# Nanobody design against a PH domain-containing protein

The target was a PH domain-containing protein from Bilateria.

Target sequence: MHACRQPMEGQLSKYTNVMKGWQYRWFVLNPELGRLEYFEKEEHKKLQKPSRGNVMLAGAVICPSDEDSQTFIVNAVNGEVYRLKALDARERQHWVNRLRATAEYHGDFMVSLIGWLVFKLCG

Starting nanobody (both chains numbered sequentially, with no antibody scheme): QVQLVESGGGLVQAGASLRLSCAASGSISLFPKGAMGWYRQAPGKQRELVAAIILADDETNYADSVKGRFTISRDRAKNMVYLQMNSLKPEDTAVYYCNFNRIVGGRFRESWGQGTQVTVSS

In silico complex, binder last:
Amino acid sequence: MHACRQPMEGQLSKYTNVMKGWQYRWFVLNPELGRLEYFEKEEHKKLQKPSRGNVMLAGAVICPSDEDSQTFIVNAVNGEVYRLKALDARERQHWVNRLRATAEYHGDFMVSLIGWLVFKLCG
Amino acid sequence: QVQLVESGGGLVQAGASLRLSCAASGSISLFPKGAMGWYRQAPGKQRELVAAIILADDETNYADSVKGRFTISRDRAKNMVYLQMNSLKPEDTAVYYCNFNRIVGGRFRESWGQGTQVTVSS
């Protein structure tokens, strides 16, 4: 009845490459479209500039990382991988919960054998 | 690097049993977040997962279409995974693939065998 349909946005760190490392980005979750997109900064989103990137969440796998309490991975069906870092463990869990809810809403993920397998591997 | 080789496929009559084997090269037990699975693909259909075993605790699960008839198991010492298929039906006809799925650095990685044909005649 509530949170999975509300938009969510905020700053996360995204791993870009070995040269630039972790960069702050403004992330926007669109639950209706099943899309996670990001901008270089909030200002670009407010000015309605094109997003710097996006992934579709239908069938996506969202995994907390074992390496710390802040990092999580979004594995999109098309093979794109977002390696993201929240401010703390609570914010990570909030993002993971919301992203998983969106992915589930847009797919038959959680009741399938594949869904069970992903849940067991990702925790 | 993990390589998988399936064996044990063949042509059998409905109601018969077969046991598929998957030999893994390299140590699959080094991956604490890993699972072995059996997939199948019938002509004109999408590949489907039919059985999986979680390497950390040997927990298993099955597709509804094979529950009670198929059993996944493994021999940790021999680095082998098995699929015992009982009460085979023509609908079970497919190429069966062994799969090793694991998480490395938060990303899924898969290894696939080349497949073994199972044909169940009526």

All structures and effects on binding described here were computed, and however believable they seem, none was measured.

1. The first variant changed phenylalanine 108 to threonine in the nanobody's CDR3, exchanging a large aromatic ring for a small side chain with a hydroxyl group. The starting design could not be placed reliably on the target, so Phe108 had no known partners. Predicted binding was essentially unchanged. The variant's placement was just as uncertain, and the starting design remained the current lead.

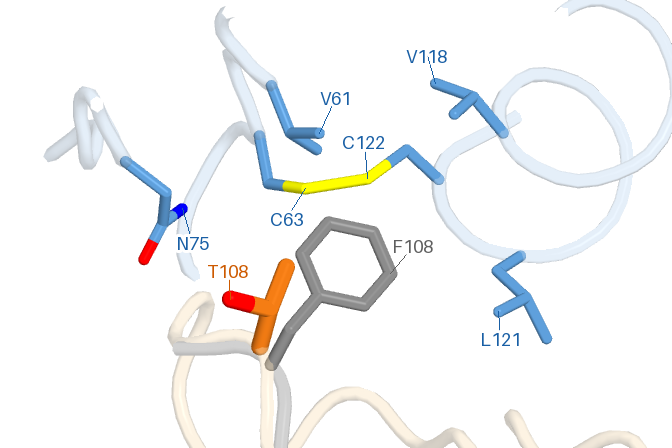
Phenylalanine 108 to threonine near target Val61, Asn75 and Leu121, with the old side chain in gray, the new one in orange and target residues in blue. These views use one predicted model apiece and draw its polar contacts as dashes; only those that persist from model to model count as bonds in the text.

2. Asparagine 101 to tyrosine put a larger, aromatic side chain near the start of CDR3, where no contacts could yet be assigned. This made little difference to the predicted stability of the complex. The added surface did not settle the nanobody into a definite position, and the substitution was set aside.

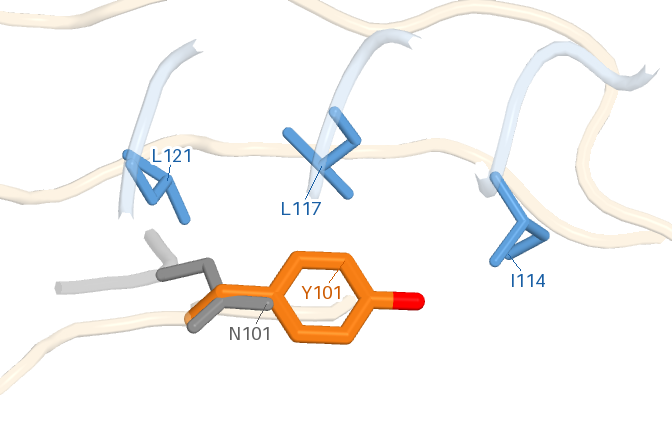
Asparagine 101 to tyrosine, with target Ile114, Leu117 and Leu121.

3. Glycine 105 to arginine introduced a long, positively charged side chain into CDR3. What the glycine touched was likewise unknown. The variant was expected to bind about as well as the current lead and was not kept. With neither structure trustworthy, nothing could be said about the arginine's surroundings.

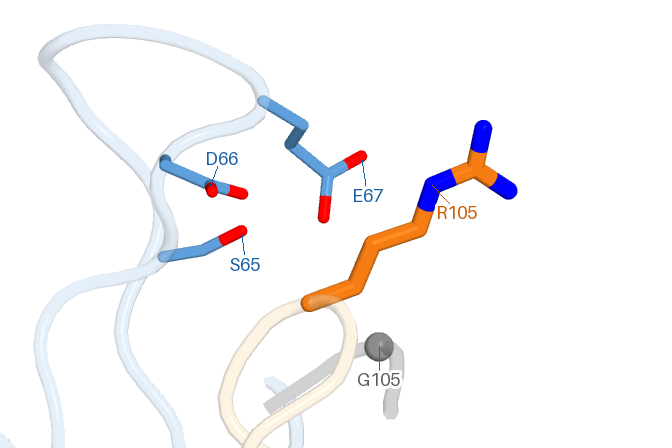
Glycine 105 to arginine, with target Ser65, Asp66 and Glu67.

4. In CDR2, isoleucine 54 to leucine moved the branch point of a hydrophobic side chain whose partners were undetermined, without altering its size. Predicted binding stayed about level. The binding mode was still unresolved after this conservative exchange, and Ile54 was retained.

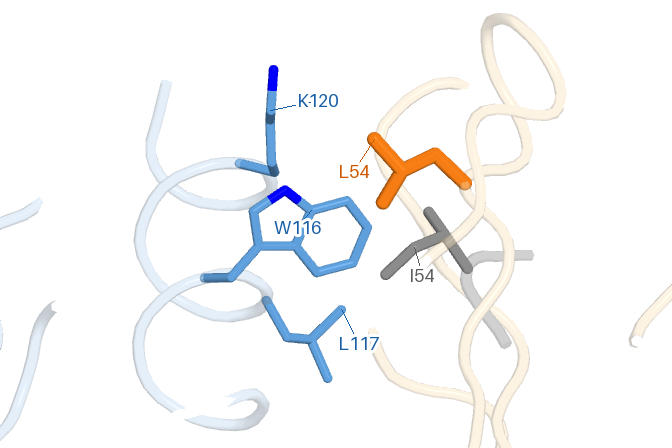
Isoleucine 54 to leucine, with target Trp116, Leu117 and Lys120.

5. Asparagine 61 to tryptophan, also in CDR2, replaced a small polar residue of unknown contacts with the bulkiest side chain available. The substitution was predicted to destabilize the complex and was dropped. The ring may have been hard to accommodate, but this variant also lacked a reliable placement, so no contacts could explain the result.

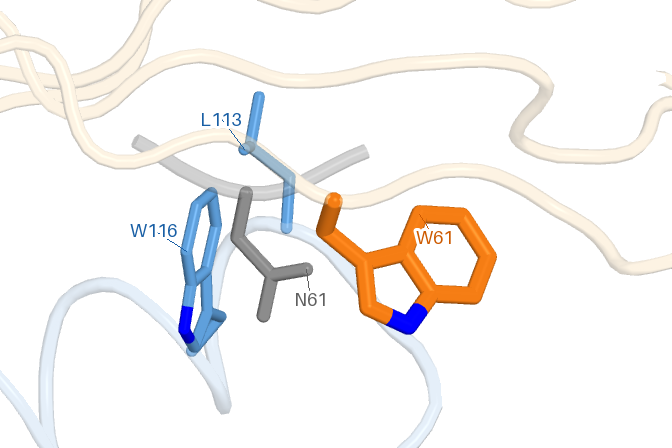
Asparagine 61 to tryptophan, with target Leu113 and Trp116.

6. Isoleucine 103 to valine shortened a CDR3 side chain by a single carbon. Like the rest of the starting design, Ile103 had no assignable contacts. The variant was a better predicted binder and became the current lead. The nanobody now had a credible position on the target, with Val103 resting against Leu121 of the target's C-terminal helix. Valine may have fitted beside the helix more easily while keeping its hydrophobic, branched character, although there was no dependable earlier structure for comparison.

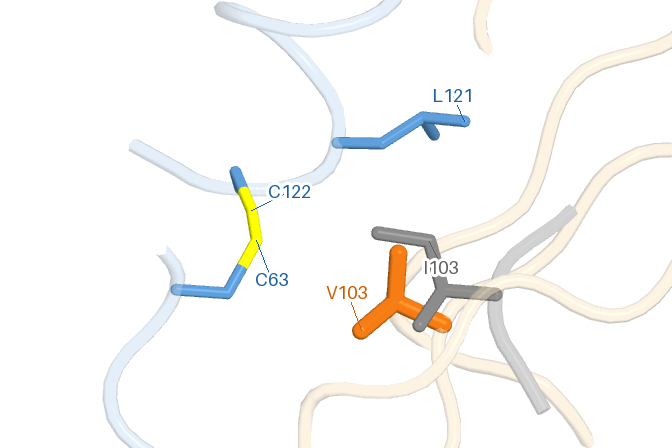
Isoleucine 103 to valine, with target Cys63, Leu121 and Cys122.

7. Arginine 107 to valine removed a positive charge from CDR3. Arg107 had lain against target Ile73 and Arg83, close to the latter's own positive charge. Predicted binding was improved, and Val107 was carried forward. The valine only grazed Ile73, Asn75 and Val81 on the target's strands, so relief of charge repulsion was a likelier cause than its own packing. Contacts also shifted elsewhere. Nanobody Lys33 formed a salt bridge with target Asp66, Val103 reached target Cys63, and the backbone of Phe108 hydrogen-bonded to target Asn75. Meanwhile, Phe108 left target Cys63 and Val118, and Asn101 eased away from target Leu121.

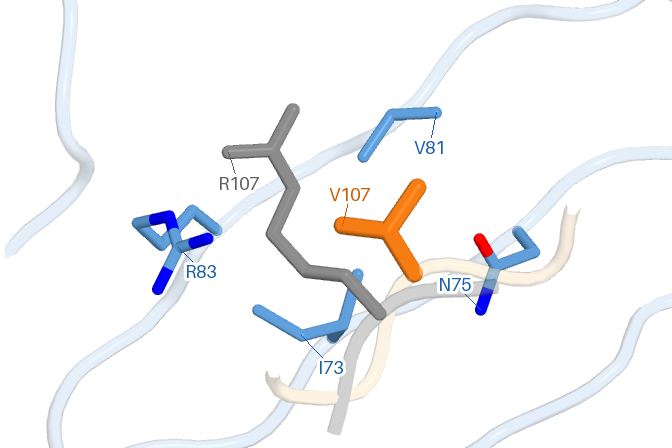
Arginine 107 to valine, with target Ile73, Asn75, Val81 and Arg83.

8. Glycine 105 to arginine was tried again, this time with Val103 and Val107 present. Gly105 made only glancing contact with target Ser65, Ile73 and Arg83. The variant was predicted to bind more tightly and took over as the current lead. Arg105 lay along Glu67 in an acidic target loop, and Val107 settled against target Val81. The long, positive side chain plausibly suited that loop, though no salt bridge was seen. The same substitution had been neutral in variant 3, which suggested that its value depended on the rest of CDR3.

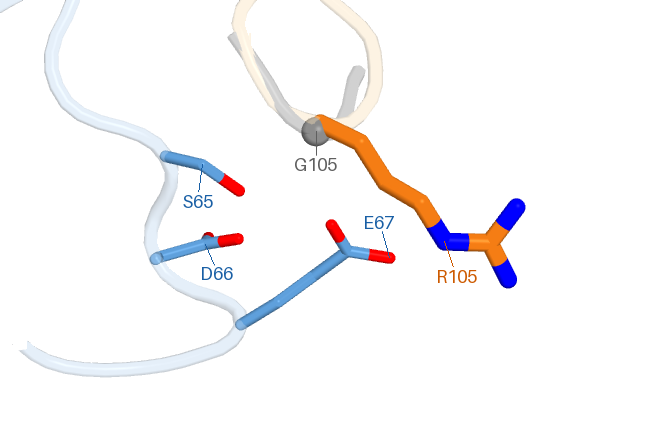
Glycine 105 to arginine beside the target loop of Ser65, Asp66 and Glu67.

9. Alanine 35 to proline altered a CDR1 residue whose methyl group sat against target Leu121. Predicted binding was sharply reduced, and the nanobody could no longer be positioned with any confidence. Proline restricts the backbone and has no amide hydrogen to donate, so it may have distorted the end of CDR1 where the loop enters the framework. Ala35 was kept.

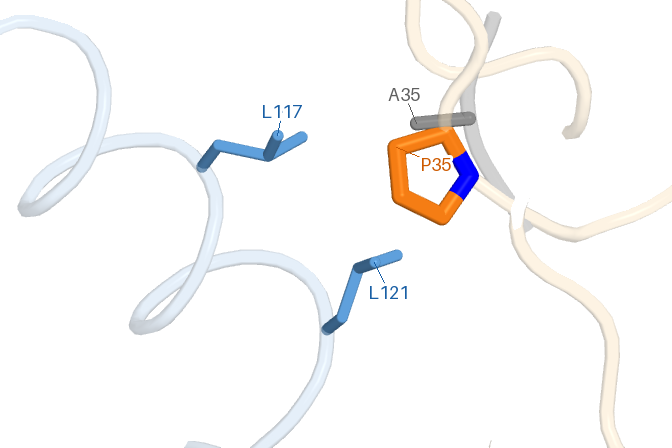
Alanine 35 to proline, overlaid on the current lead's pose, with target Leu117 and Leu121.

10. The neighboring CDR1 position was changed from glycine 34 to serine. Gly34 lay just within reach of target Leu121. This substitution was predicted to stabilize the complex, and it joined the current lead. Ser34 touched Leu121 as lightly as the glycine had, and Val107 lost its packing against target Val81, so the contacts did not account for the gain. One possibility was that serine, being less flexible than glycine, helped hold CDR1 in a suitable shape.

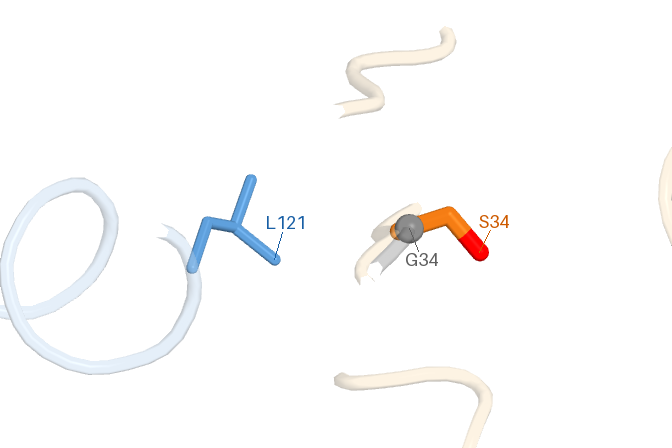
Glycine 34 to serine, with target Leu121.

11. Phenylalanine 108 to asparagine placed a small amide in CDR3. In the current lead, Phe108 packed against target Val61 and Asn75 and made a backbone hydrogen bond to Asn75. The variant was expected to be a weaker binder and was discarded. Asn108 preserved both interactions with Asn75 but no longer covered Val61. Losing that nonpolar contact probably outweighed the packing gained between Asn101 and target Leu121 and between Val107 and target Val81.

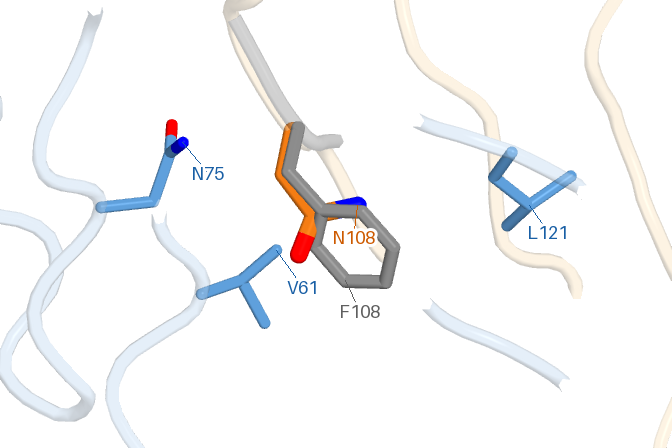
Phenylalanine 108 to asparagine, with target Val61, Asn75 and Leu121.

12. Phenylalanine 108 to threonine was revisited, now with the ring known to lie on target Val61 and Asn75. Predicted binding was about the same, so the current lead stood. Thr108 maintained the packing on both residues and the backbone bond, and it added a further hydrogen bond to Asn75. Asn101 and Val107 tightened against the target as in the previous variant, while Val103 lost target Cys63. Unlike asparagine, threonine has a methyl group, which may have been enough to keep Val61 covered.

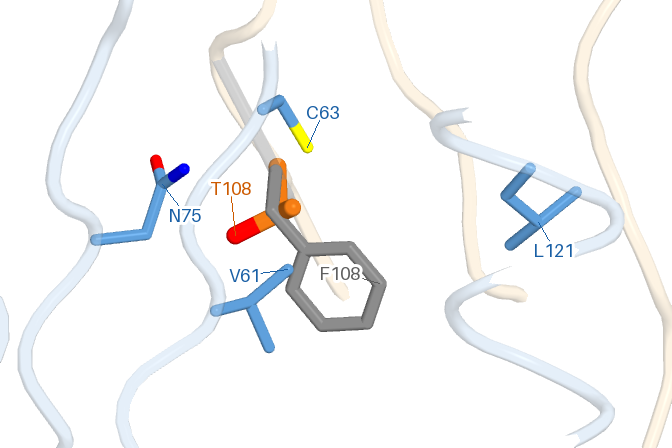
Phenylalanine 108 to threonine, with target Val61, Cys63, Asn75 and Leu121.

13. This variant combined lysine 33 to alanine in CDR1, alanine 52 to tryptophan in CDR2 and arginine 105 to tyrosine in CDR3. Lys33 had formed the salt bridge with target Asp66, Ala52 had brushed target Trp116, and the backbone of Arg105 had bonded to target Ser65. The result was a much poorer predicted binder, and none of the three was kept. Ala33 lost the salt bridge and only skimmed target Leu121. Trp52 pressed against target Leu113 and Leu117, while Tyr105 retained the Ser65 bond and lay on target Glu67. Removing two positive charges beside the acidic loop may have been costly, as may crowding the helix with tryptophan, but the effects could not be separated.

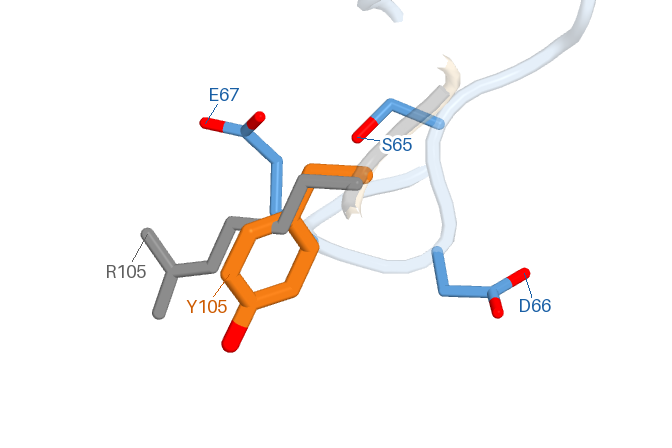
Arginine 105 to tyrosine, with target Ser65, Asp66 and Glu67.

14. Phenylalanine 108 to leucine set an aliphatic side chain where the ring met target Val61 and Asn75. The variant was predicted to bind neither more tightly nor more weakly to any clear degree, and Phe108 stayed. Leu108 reproduced the packing and the backbone hydrogen bond, and Val107 regained target Val81. Taken with variants 11 and 12, this suggested that position 108 needed nonpolar contact with Val61 but did not need an aromatic ring.

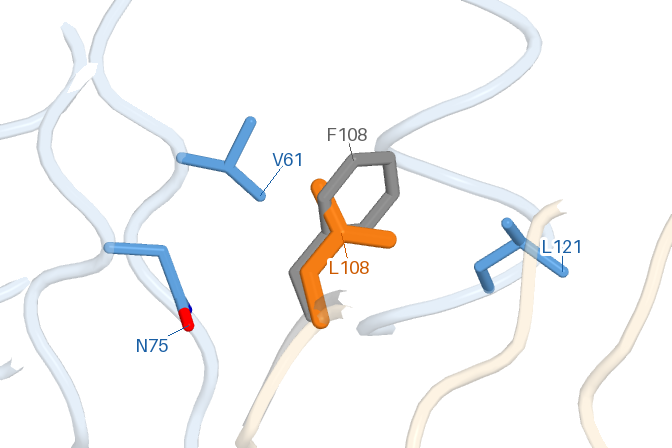
Phenylalanine 108 to leucine, with target Val61, Asn75 and Leu121.

15. Three CDR3 substitutions were made together: asparagine 101 to tyrosine, phenylalanine 108 to threonine and glutamate 110 to glutamine. Asn101 only lightly touched target Leu117 and Leu121, Phe108 lay on target Val61 and Asn75, and Glu110 had no persistent partner. The combination was expected to be a stronger binder, and all three entered the current lead. Tyr101 packed against both helix leucines, Thr108 behaved as in variant 12, and Gln110 still made no lasting contact. Val107 again reached target Val81, while Ala35 lost its packing on target Leu121 and Val103 left target Cys63. Since Thr108 alone had been neutral, burial of the leucines under tyrosine was an attractive explanation. However, Tyr101 had been tested alone only in the starting design, to no effect, and the lost charge at 110 or the combination itself could have contributed.

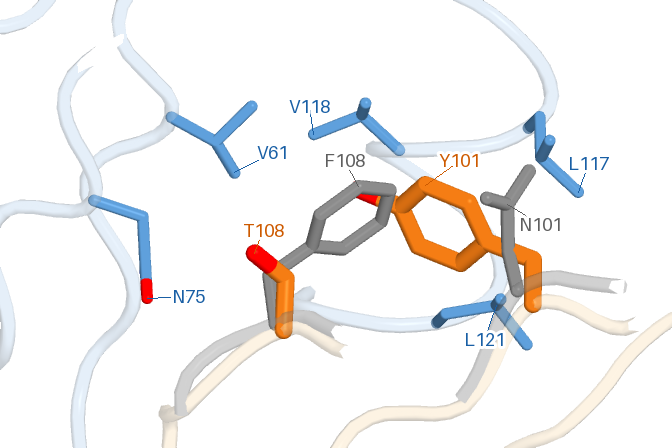
Phenylalanine 108 to threonine and asparagine 101 to tyrosine, with target Val61, Asn75, Leu117, Val118 and Leu121.

16. In CDR2, alanine 52 to methionine, threonine 60 to isoleucine and asparagine 61 to methionine were combined. Ala52 and Thr60 had each grazed target Trp116, and Asn61 had packed against target Leu113 and Trp116. Together they were predicted to destabilize the complex and were not adopted. Met52 reached target Leu117, while Ile60 and Met61 made the same contacts as their predecessors. Nanobody Asp57 gained a salt bridge with target Lys120, and Glu59 gained packing on Lys120 and a hydrogen bond to Trp116. These added contacts did not explain the decline. The larger side chains may have strained CDR2, but no single one could be blamed.

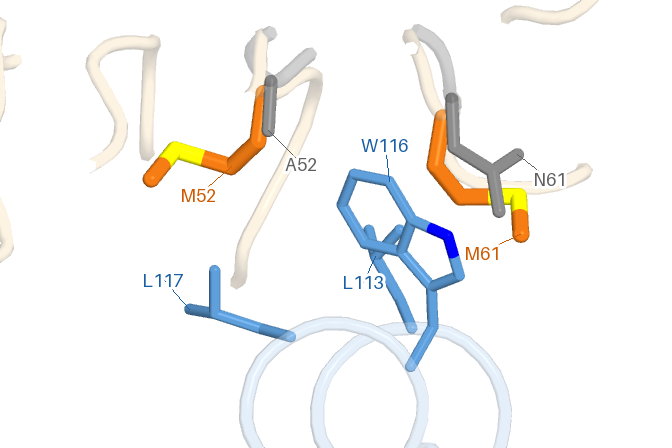
Asparagine 61 to methionine and alanine 52 to methionine, with target Leu113, Trp116 and Leu117.

Variant 15 was the best design overall, a far better predicted binder than the start and one with a confidently modelled interface. It carried the substitutions that gave Ser34, Tyr101, Val103, Arg105, Val107, Thr108 and Gln110.

Final sequence: QVQLVESGGGLVQAGASLRLSCAASGSISLFPKSAMGWYRQAPGKQRELVAAIILADDETNYADSVKGRFTISRDRAKNMVYLQMNSLKPEDTAVYYCNFYRVVRGVTRQSWGQGTQVTVSS

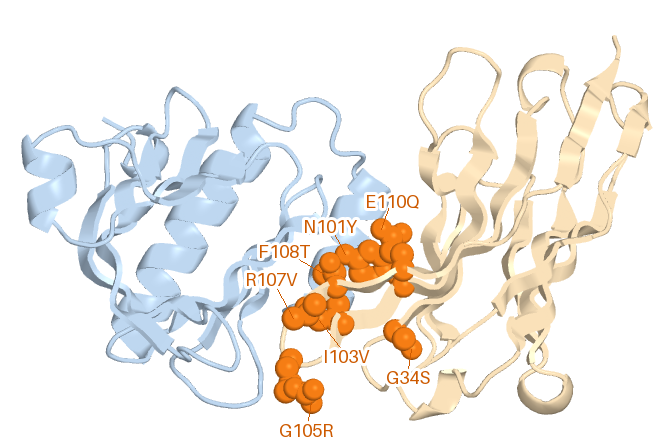
The final complex, with the target in pale blue, the nanobody in pale orange and side chains that differ from the start as orange spheres.

The predictions favored a binder that covered the target's C-terminal helix while reaching the nearby strands and acidic loop. On the helix, largely nonpolar side chains carried the interface: nanobody Tyr101 on Leu117 and Leu121, Val103 on Leu121 and Cys122, framework Leu49 on Leu113 and Ile114, and Ile54 on Trp116 and Lys120. Nanobody Asn61 also lay on Leu113 and Trp116, while Glu59 packed on Trp116 and paired its charge with Lys120.

On the strands, the models preferred a small, uncharged residue at nanobody position 107, against target Ile73 and Val81. Position 108 did best with enough nonpolar surface to cover target Val61, which phenylalanine, leucine and threonine all supplied. The backbone at 106 and 108 hydrogen-bonded to target Asn75. At the loop, the favored design kept positive residues, with Lys33 bridging to target Asp66 and Arg105 lying along Glu67, its backbone bonded to Ser65.

The predictions argued against arginine at nanobody position 107 beside target Arg83, proline at 35 and asparagine at 108. Enlarging position 52 or 61 and giving up the charges at 33 and 105 also called for caution, although most of that evidence came from combined substitutions.